Designing a minibinder for an actinomycete GFA family protein

An arginine in a long loop near the target's C-terminus offers a binder both a charged tip for hydrogen bonding and a hydrocarbon stem to lie against. The target is a GFA family protein from Actinomycetota, and its partner is a 73-residue minibinder. The structures and binding effects below are computed estimates that await testing at the bench.

Target sequence: MRFEVTVAPAVAGYCHCTRCQRRTGTAASVQARIDGSSLRILEGEGLVKAYRPEDGFEKRFCSACGSSLFSRNPDDHTQVSVRLGAFDDDPGVRPSWRQFVAYAAPWEPLPDDGLERHEGRKPFEPEPVRD

Starting binder: GLPLDVLGQEQFFRFMRIMRRYNRQRGQPGAREAAKAALRAALDLNDPEQREVLEEVFDYLDSPDFKFDFNHN

Predicted complex (target, then binder):
């Protein structure tokens, strides 16, 4: 399975919620936000499977190797995040926040890295609806 | 912005479920009122910070040209 992102991601962040810990098997997930139109699947589209919770984004992964790949809003396919570890090359973007730190794993102390920390979900502005 | 960081993770997931359902039902009669009722039940209205979240979300629900970015990861 191969993909590319045609526009450099501008923002990335960590999520320490317990769902992210369980899904990744480690202390946090970390992902770059992209517009979904910039994501192209080059090979192995049939290998990509999705977990679709009612209270979160789709979680898309490779069924051949188990790698976590993307999250996507099922109601707005322009809202996509790519797991930083899914890039073959350095994507250039660096994480700038850690969210849900109130739930951080007790076995991995948060580093003193200067990133914004949010006890829960990082605040955001709602976006205009496009028809 | 919306100060969602005051919600615990389970409250946030319940909030996400409510808002996703509303986004799918926009334009149906009663959808906004049902979403407001579900939000009142999901948040702790004894917490003044959570009341503020509710009020801001209600303002956005009353503005039909907006939707929420629920991407938490």
């Amino acid at each position: 399975m191969r993909f590319e992102v045609t526009v450099a991601p501008a923002v990335a962040g960590y999520c320490h919620c317990t769902r992210c810990q369980r899904r990744t098997g480690t202390a946090a997930s970390v992902q770059a936000r992209i517009d979904g139109s910039s994501l192209r699947i080059l090979e192995g589209e049939g290998l990509v499977k999705a977990y679709r919770p009612e209270d979160g984004f789709e979680k898309r992964f490779c069924s051949a190797c188990g790698s976590s790949l993307f999250s996507r809003n099922p109601d707005d396919h322009t809202q996509v995040s790519v797991r930083l570890g899914a890039f073959d090359d350095d994507p250039g973007v660096r994480p700038s926040w850690r969210q849900f730190v109130a739930y951080a794993a007790p076995w991995e102390p948060l580093p003193d890295d200067g990133l914004e920390r949010h006890e829960g979900r990082k605040p955001f502005e709602p976006e205009p609806v496009r028809d | 912005g919306l100060p969602l960081d005051v919600l615990g993770q389970e409250q946030f997931f319940r909030f996400m479920r409510i808002m996703r359902r509303y986004n799918r039902q926009r334009g149906q009669p009663g959808a906004r009122e049902a979403a407001k009722a579900a939000l009142r039940a999901a948040l702790d209205l004894n917490d003044p910070e959570q009341r503020e979240v509710l009020e801001e979300v209600f303002d956005y629900l009353d503005s039909p040209d907006f939707k929420f970015d629920f991407n938490h990861n």

That arginine is target R121. The binder's first helix lies beside it, and both binder termini follow the same target loop. Every substitution is in the binder, and each step modifies the best design so far.

1. K67R/F68Y alters the binder's C-terminal loop, where K67 forms a salt bridge with target D76 and F68 rests on target F124 and P126. The pair is predicted to be neutral and is not kept. Arginine preserves the charge and the bridge, while tyrosine still meets F124, though no longer P126.

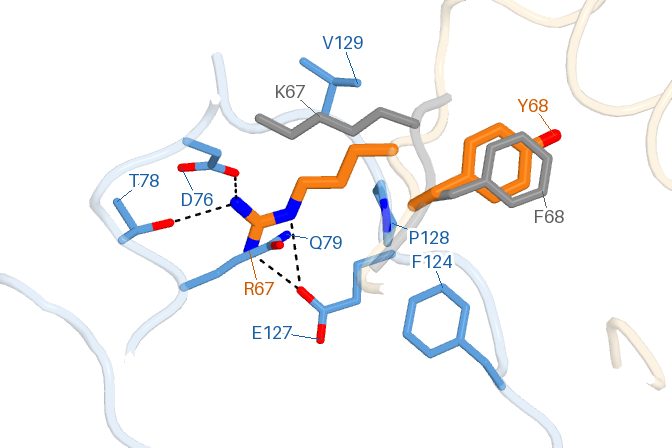
K67R/F68Y near target D76, F124 and V129, with old side chains gray, new ones orange and target residues blue. Here and below, any dashes link polar atoms that lie close in one sampled model; a bond that most other predictions lack is treated as absent in the text.

2. F12L/F13K/R24H changes the first helix. F12 lies against target F100 and R121, F13 against target C17, R19 and D55, and R24 pairs with target D75. The modelled interface deteriorates sharply, leaving no reliable binding pose. Removing both rings and a salt bridge plausibly costs too much, though their shares cannot be separated.

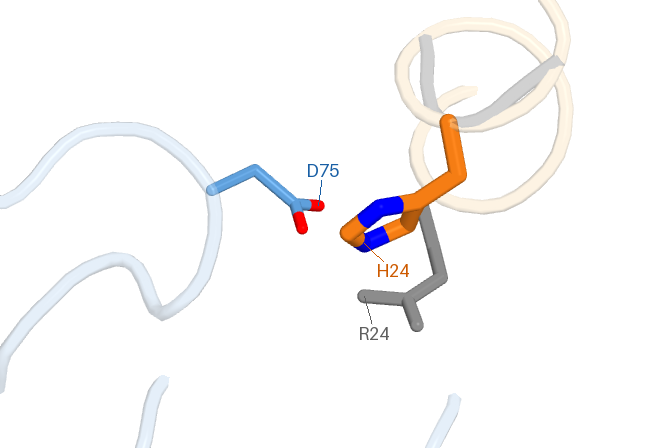
R24H beside target D75, with the designs superimposed.

3. F12Y/D69N revisits the ring against target F100 and R121 and replaces an aspartate that pairs with target R33 but sits near target E127. The modelled interaction gets stronger, and both substitutions are kept. Y12 retains the packing and hydrogen-bonds to R121, while N69 bonds to target N73 and D76. Relief of repulsion from E127 may help, although binder K67 loses its salt bridge.

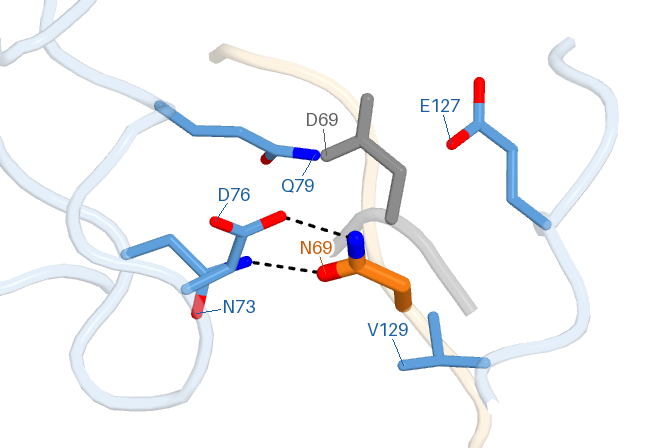
D69N among target N73, D76 and E127, with the designs superimposed.

4. L4V/G8T/F66L involves the binder's terminal loops. L4 touches target R121 and F124, G8 grazes target Y103, and F66 covers target P126 and P128. The variant comes out ahead in the prediction and is carried forward. V4 keeps the same partners, T8 still only brushes Y103, and L66 retains just P128. The contacts do not explain the gain.

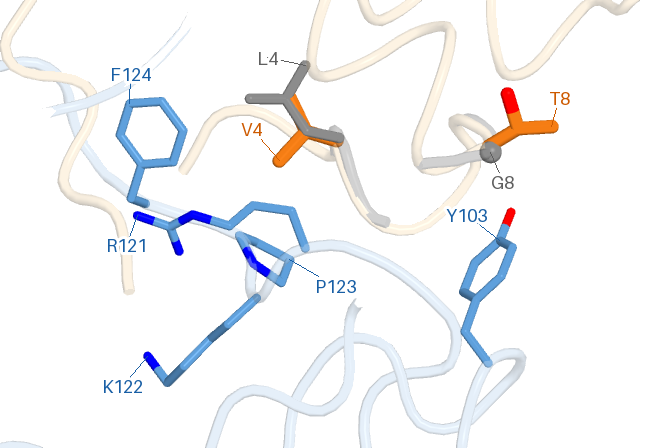
L4V/G8T near target Y103, R121 and F124.

5. G1M/F13L replaces a glycine whose backbone bonds to target E125 and the ring against target C17, R19 and D55. The pair is predicted to be severely damaging, with no dependable placement of the binder, and is dropped. Leucine is hydrophobic but may lack the flat face this patch needs; the methionine could also contribute.

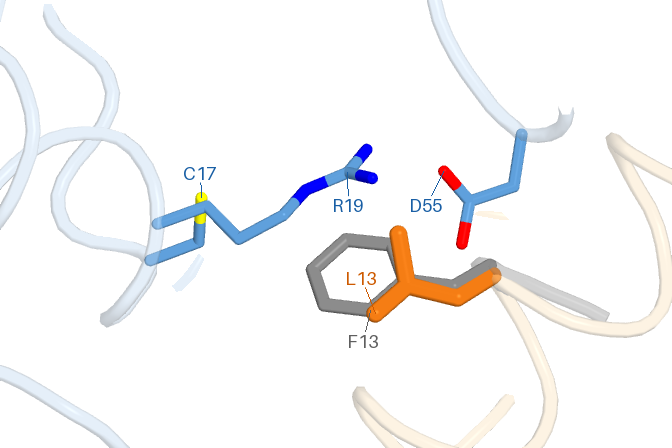
F13L beside target C17, R19 and D55, with the designs superimposed.

6. G1L/Y12N/N23H changes the same glycine, the tyrosine now against target F100, R121 and F124, and an asparagine bonded to target D75. The variant falls far behind in the prediction, and its position on the target becomes uncertain. Asparagine cannot cover the surface a ring does, so Y12N is a plausible, though unproven, cause.

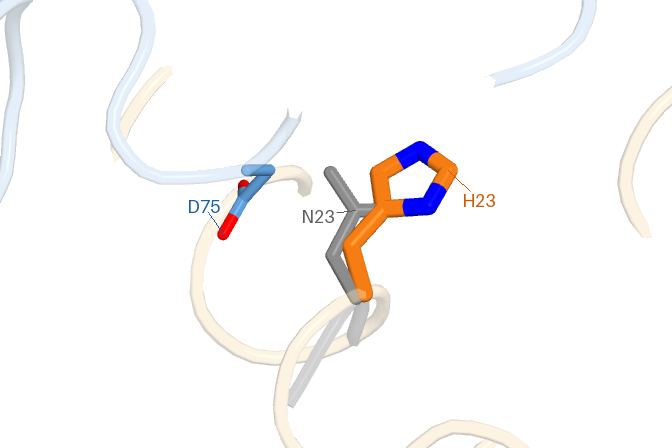
N23H beside target D75, with the designs superimposed.

7. F13Y/R17L/N23K acts along the first helix, where F13 meets target C17, R19 and D55, R17 pairs with D55, and N23 bonds to target D75. The modelled interaction gets much weaker, and no convincing complex emerges. Leucine cannot form the salt bridge, and a hydroxyl may crowd position 13, but neither effect is isolated.

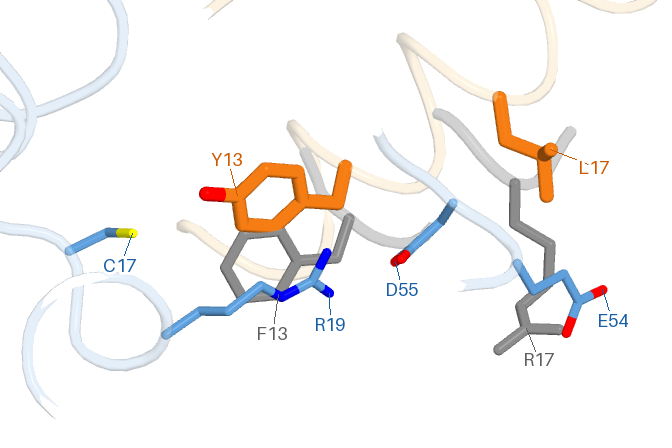
F13Y/R17L near target C17, R19, E54 and D55.

8. V4I/K67V/N73Q alters the valine on target R121 and F124, the lysine on target V129, and the binder's last residue, which contacts target C15 and K59. The combination is predicted to be strongly deleterious. I4 and V67 keep their packing partners, but Q73 only skims its surroundings and loses the backbone bond to K59. The longer amide may fit poorly, and losing the lysine's charge may also matter.

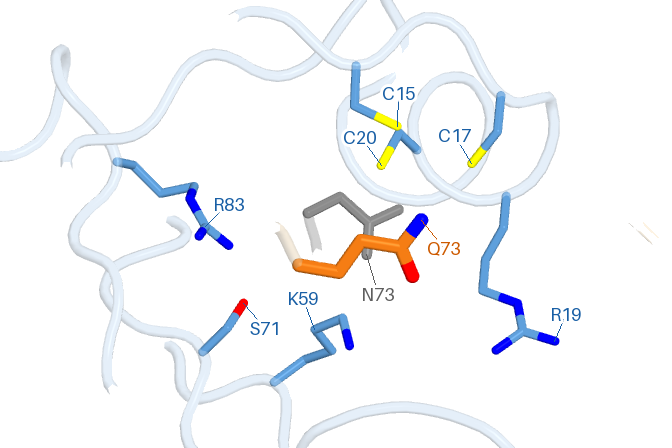
N73Q among target C15, C17, C20 and K59.

9. F68Y/F70Q changes rings resting on target P126 and F124, respectively. The modelled interface deteriorates greatly. Y68 moves to F124, and Q70 lies against target F57. Because F68Y was part of a neutral pair in step 1, suspicion falls on losing the ring at 70, although the surrounding sequence has since changed.

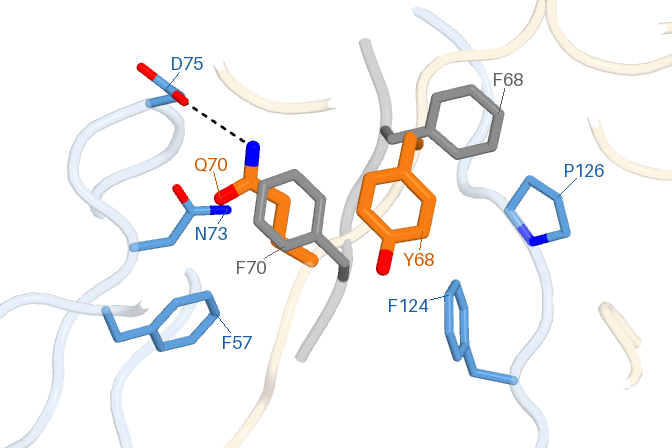
F68Y/F70Q near target F57, F124 and P126.

10. T8P/Q9E sits at the start of the first helix. T8 hardly reaches target Y103, whereas Q9 hydrogen-bonds to target T18 and Y103 and lies against target F100. The pair comes out behind in the prediction. P8 and E9 reproduce those contacts, so the reason is unclear; placing a charge among aromatic rings may carry a cost.

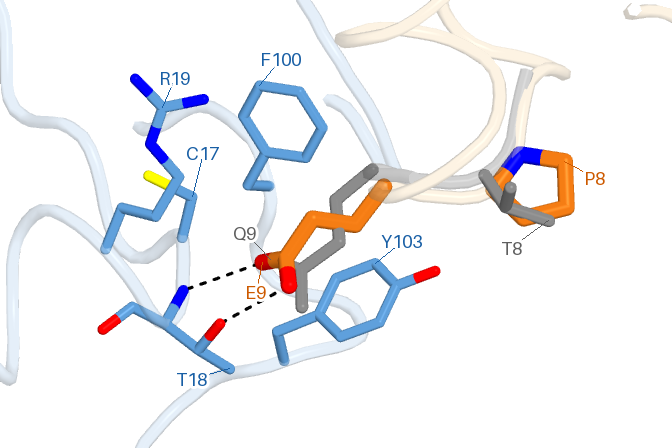
T8P/Q9E near target T18, F100 and Y103.

11. V4L/M16E restores leucine against target R121 and F124 and replaces a methionine lying on target D55 and G56. The modelled interaction gets weaker. L4 has the same partners as valine, but E16 leaves D55 and G56 for target F57. A carboxylate probably suits this acidic loop less well than a flexible, uncharged chain.

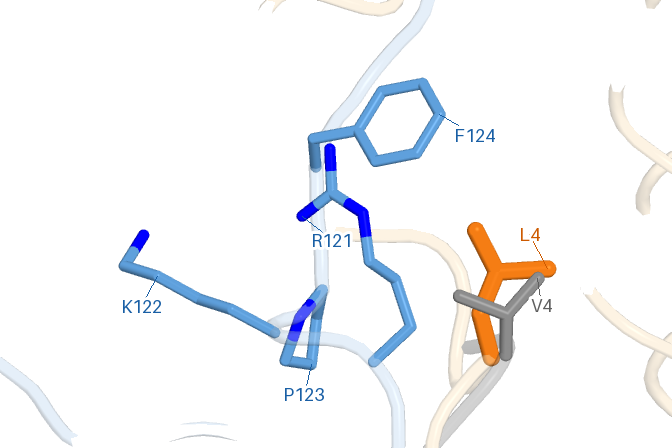
V4L beside target R121 and F124.

12. R20Y/L66I replaces an arginine bonded to the backbone of target P53 and G56 and a leucine on target P128. The effect is predicted to be highly damaging, and the binder finds no well-defined pose. Arginine can donate hydrogen bonds to several carbonyls at once, which tyrosine cannot, making R20Y the likelier cause.

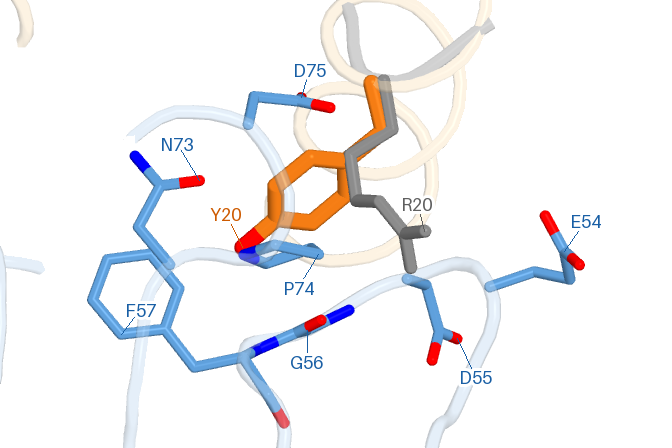
R20Y near target E54, G56 and P74, with the designs superimposed.

13. G27K/S63D changes loop residues that have no lasting contact with the target. The pair is predicted to be beneficial and joins the best design so far. K27 forms a salt bridge with target D131, while D63 only approaches target R130. Binder R20 also gains a bridge to target D75. Added charge pairing probably helps, though neither substitution is tested alone.

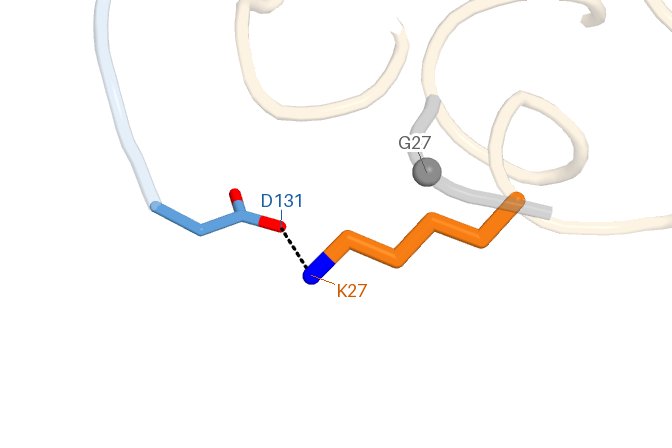
G27K beside target D131.

14. V4R/Y12E/D63W replaces the valine and tyrosine that both touch target R121, along with the aspartate near target R130. The modelled interaction becomes far weaker, with no trustworthy pose. R4 would bring like charge to R121, and E12 removes a ring. Despite its charge, R121 appears to favor neighbors that cover its stem.

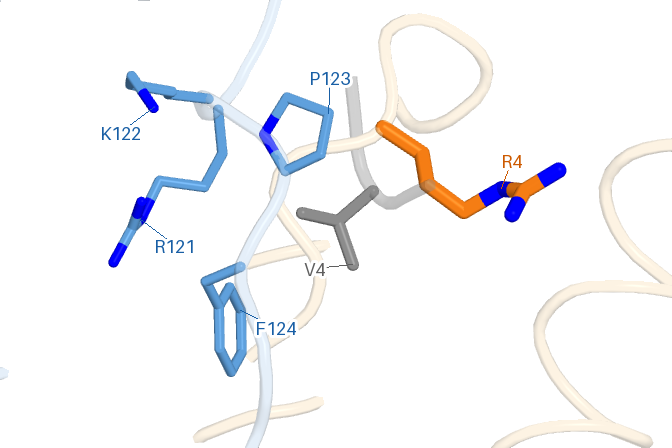
V4R beside target R121 and F124, with the designs superimposed.

15. V4L/L66F/N69D restores three starting residues. V4 touches target R121 and F124, L66 meets target P128 and R130, and N69 bonds to target N73, D76 and the E127 backbone. The variant comes out far behind in the prediction. L4 keeps its partners, F66 shifts to target P126, and D69 trades the amide's bonds for one to target Q79. Renewed repulsion from E127 would fit step 3, though the other reversions may contribute.

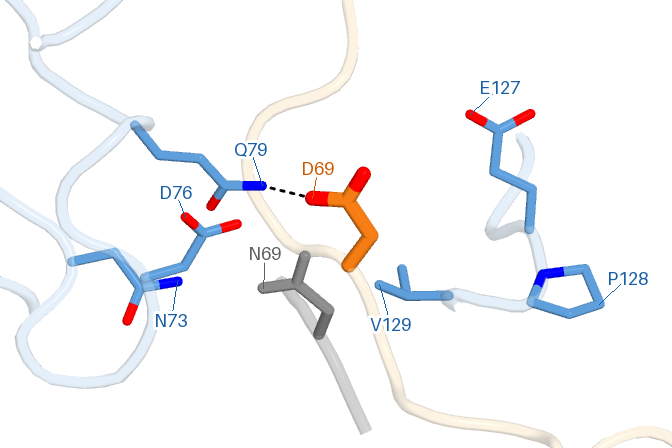
N69D among target N73, D76, Q79 and E127.

16. K67M/F68H/F70Y changes the binder's C-terminal loop again. K67 bonds to the backbones of target D75 and V129, F68 covers target F124 and P126, and F70 now meets target F57. The modelled interface deteriorates severely, and no credible pose remains. Losing the lysine's amine while making both rings more polar may unsettle the whole segment.

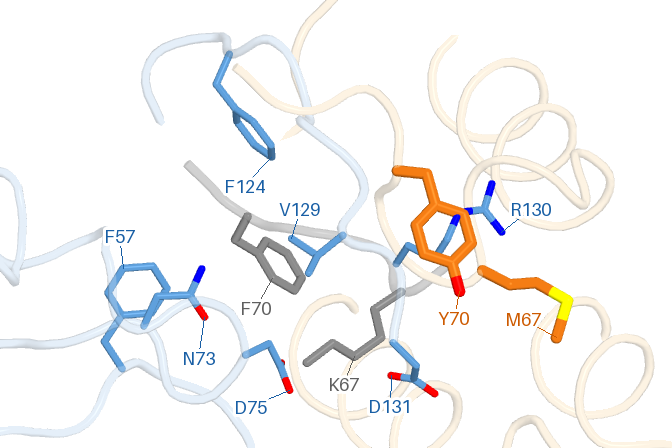
K67M/F70Y near target F57, D75 and V129, with the designs superimposed.

17. M16K/R20N replaces the methionine across target D55, G56 and F57 and the arginine that bonds to nearby backbone and to target D75. The pair is predicted to be deleterious. K16 touches only D55, without a salt bridge, and N20 keeps only the backbone bond to target E54. Asparagine probably lacks the necessary reach and charge, while lysine covers less of the loop.

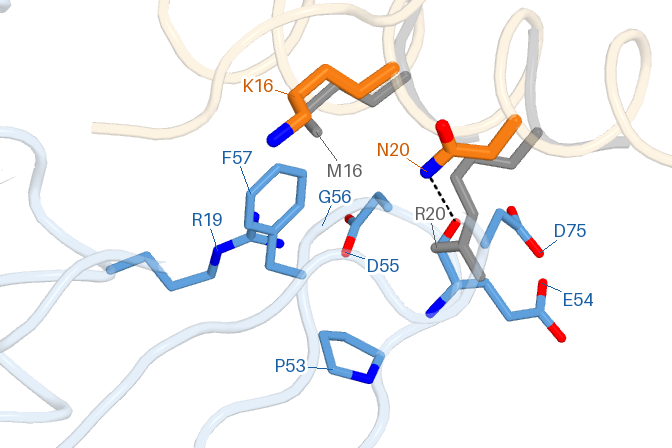
M16K/R20N near target E54, D55, G56 and D75.

18. F13W/N23H changes the ring against target C17, R19 and D55 and the amide bonded to target D75. The modelled interaction gets much weaker, and the binder cannot be placed with confidence. Tryptophan may be too bulky, but N23H also features in step 6 and could share responsibility.

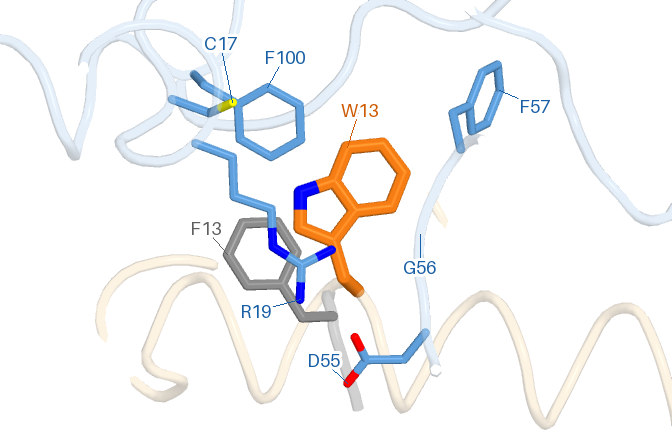
F13W near target C17, R19, D55 and F100.

The best design overall comes from step 13 and carries L4V/G8T/F12Y/G27K/S63D/F66L/D69N. It comes out far ahead of the start in the prediction, with a confidently modelled interface.

Final binder: GLPVDVLTQEQYFRFMRIMRRYNRQRKQPGAREAAKAALRAALDLNDPEQREVLEEVFDYLDDPDLKFNFNHN

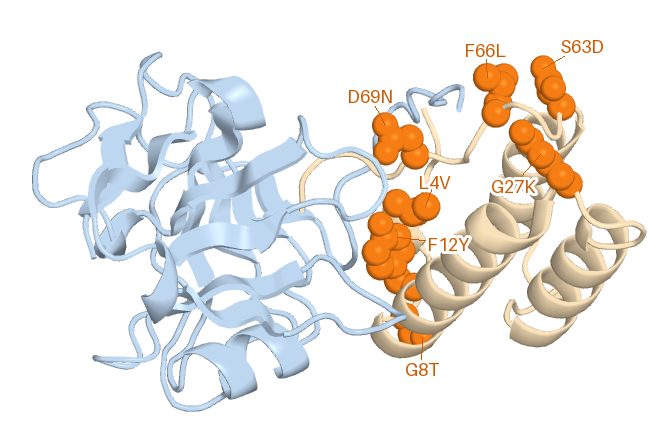
The final complex, with the target pale blue, the binder pale orange and side chains that differ from the start as orange spheres.

The predictions favor an interface carried by the binder's first helix and both terminal loops, although grouped substitutions make each positional preference an inference. On the helix, they favor neutral Q9 against target T18 and Y103, an aromatic ring at 12 against target F100 and R121, and phenylalanine at 13 against target C17 and R19. Every variant replacing F13 loses its pose. The acidic patch of target E54, D55 and D75 suits uncharged M16, hydrogen-bonding N23 and arginines at 17, 20 and 24, while K27 complements target D131.

In the terminal loops, the predictions favor compact hydrophobic V4 on target F124, L66 on target P128, a basic residue at 67, aromatic rings at 68 and 70, and asparagines at 69 and 73. They argue against removing the rings at 12 and 13, putting charge at 4, 12 or 16, giving up the arginine at 20, and placing an acid beside target E127.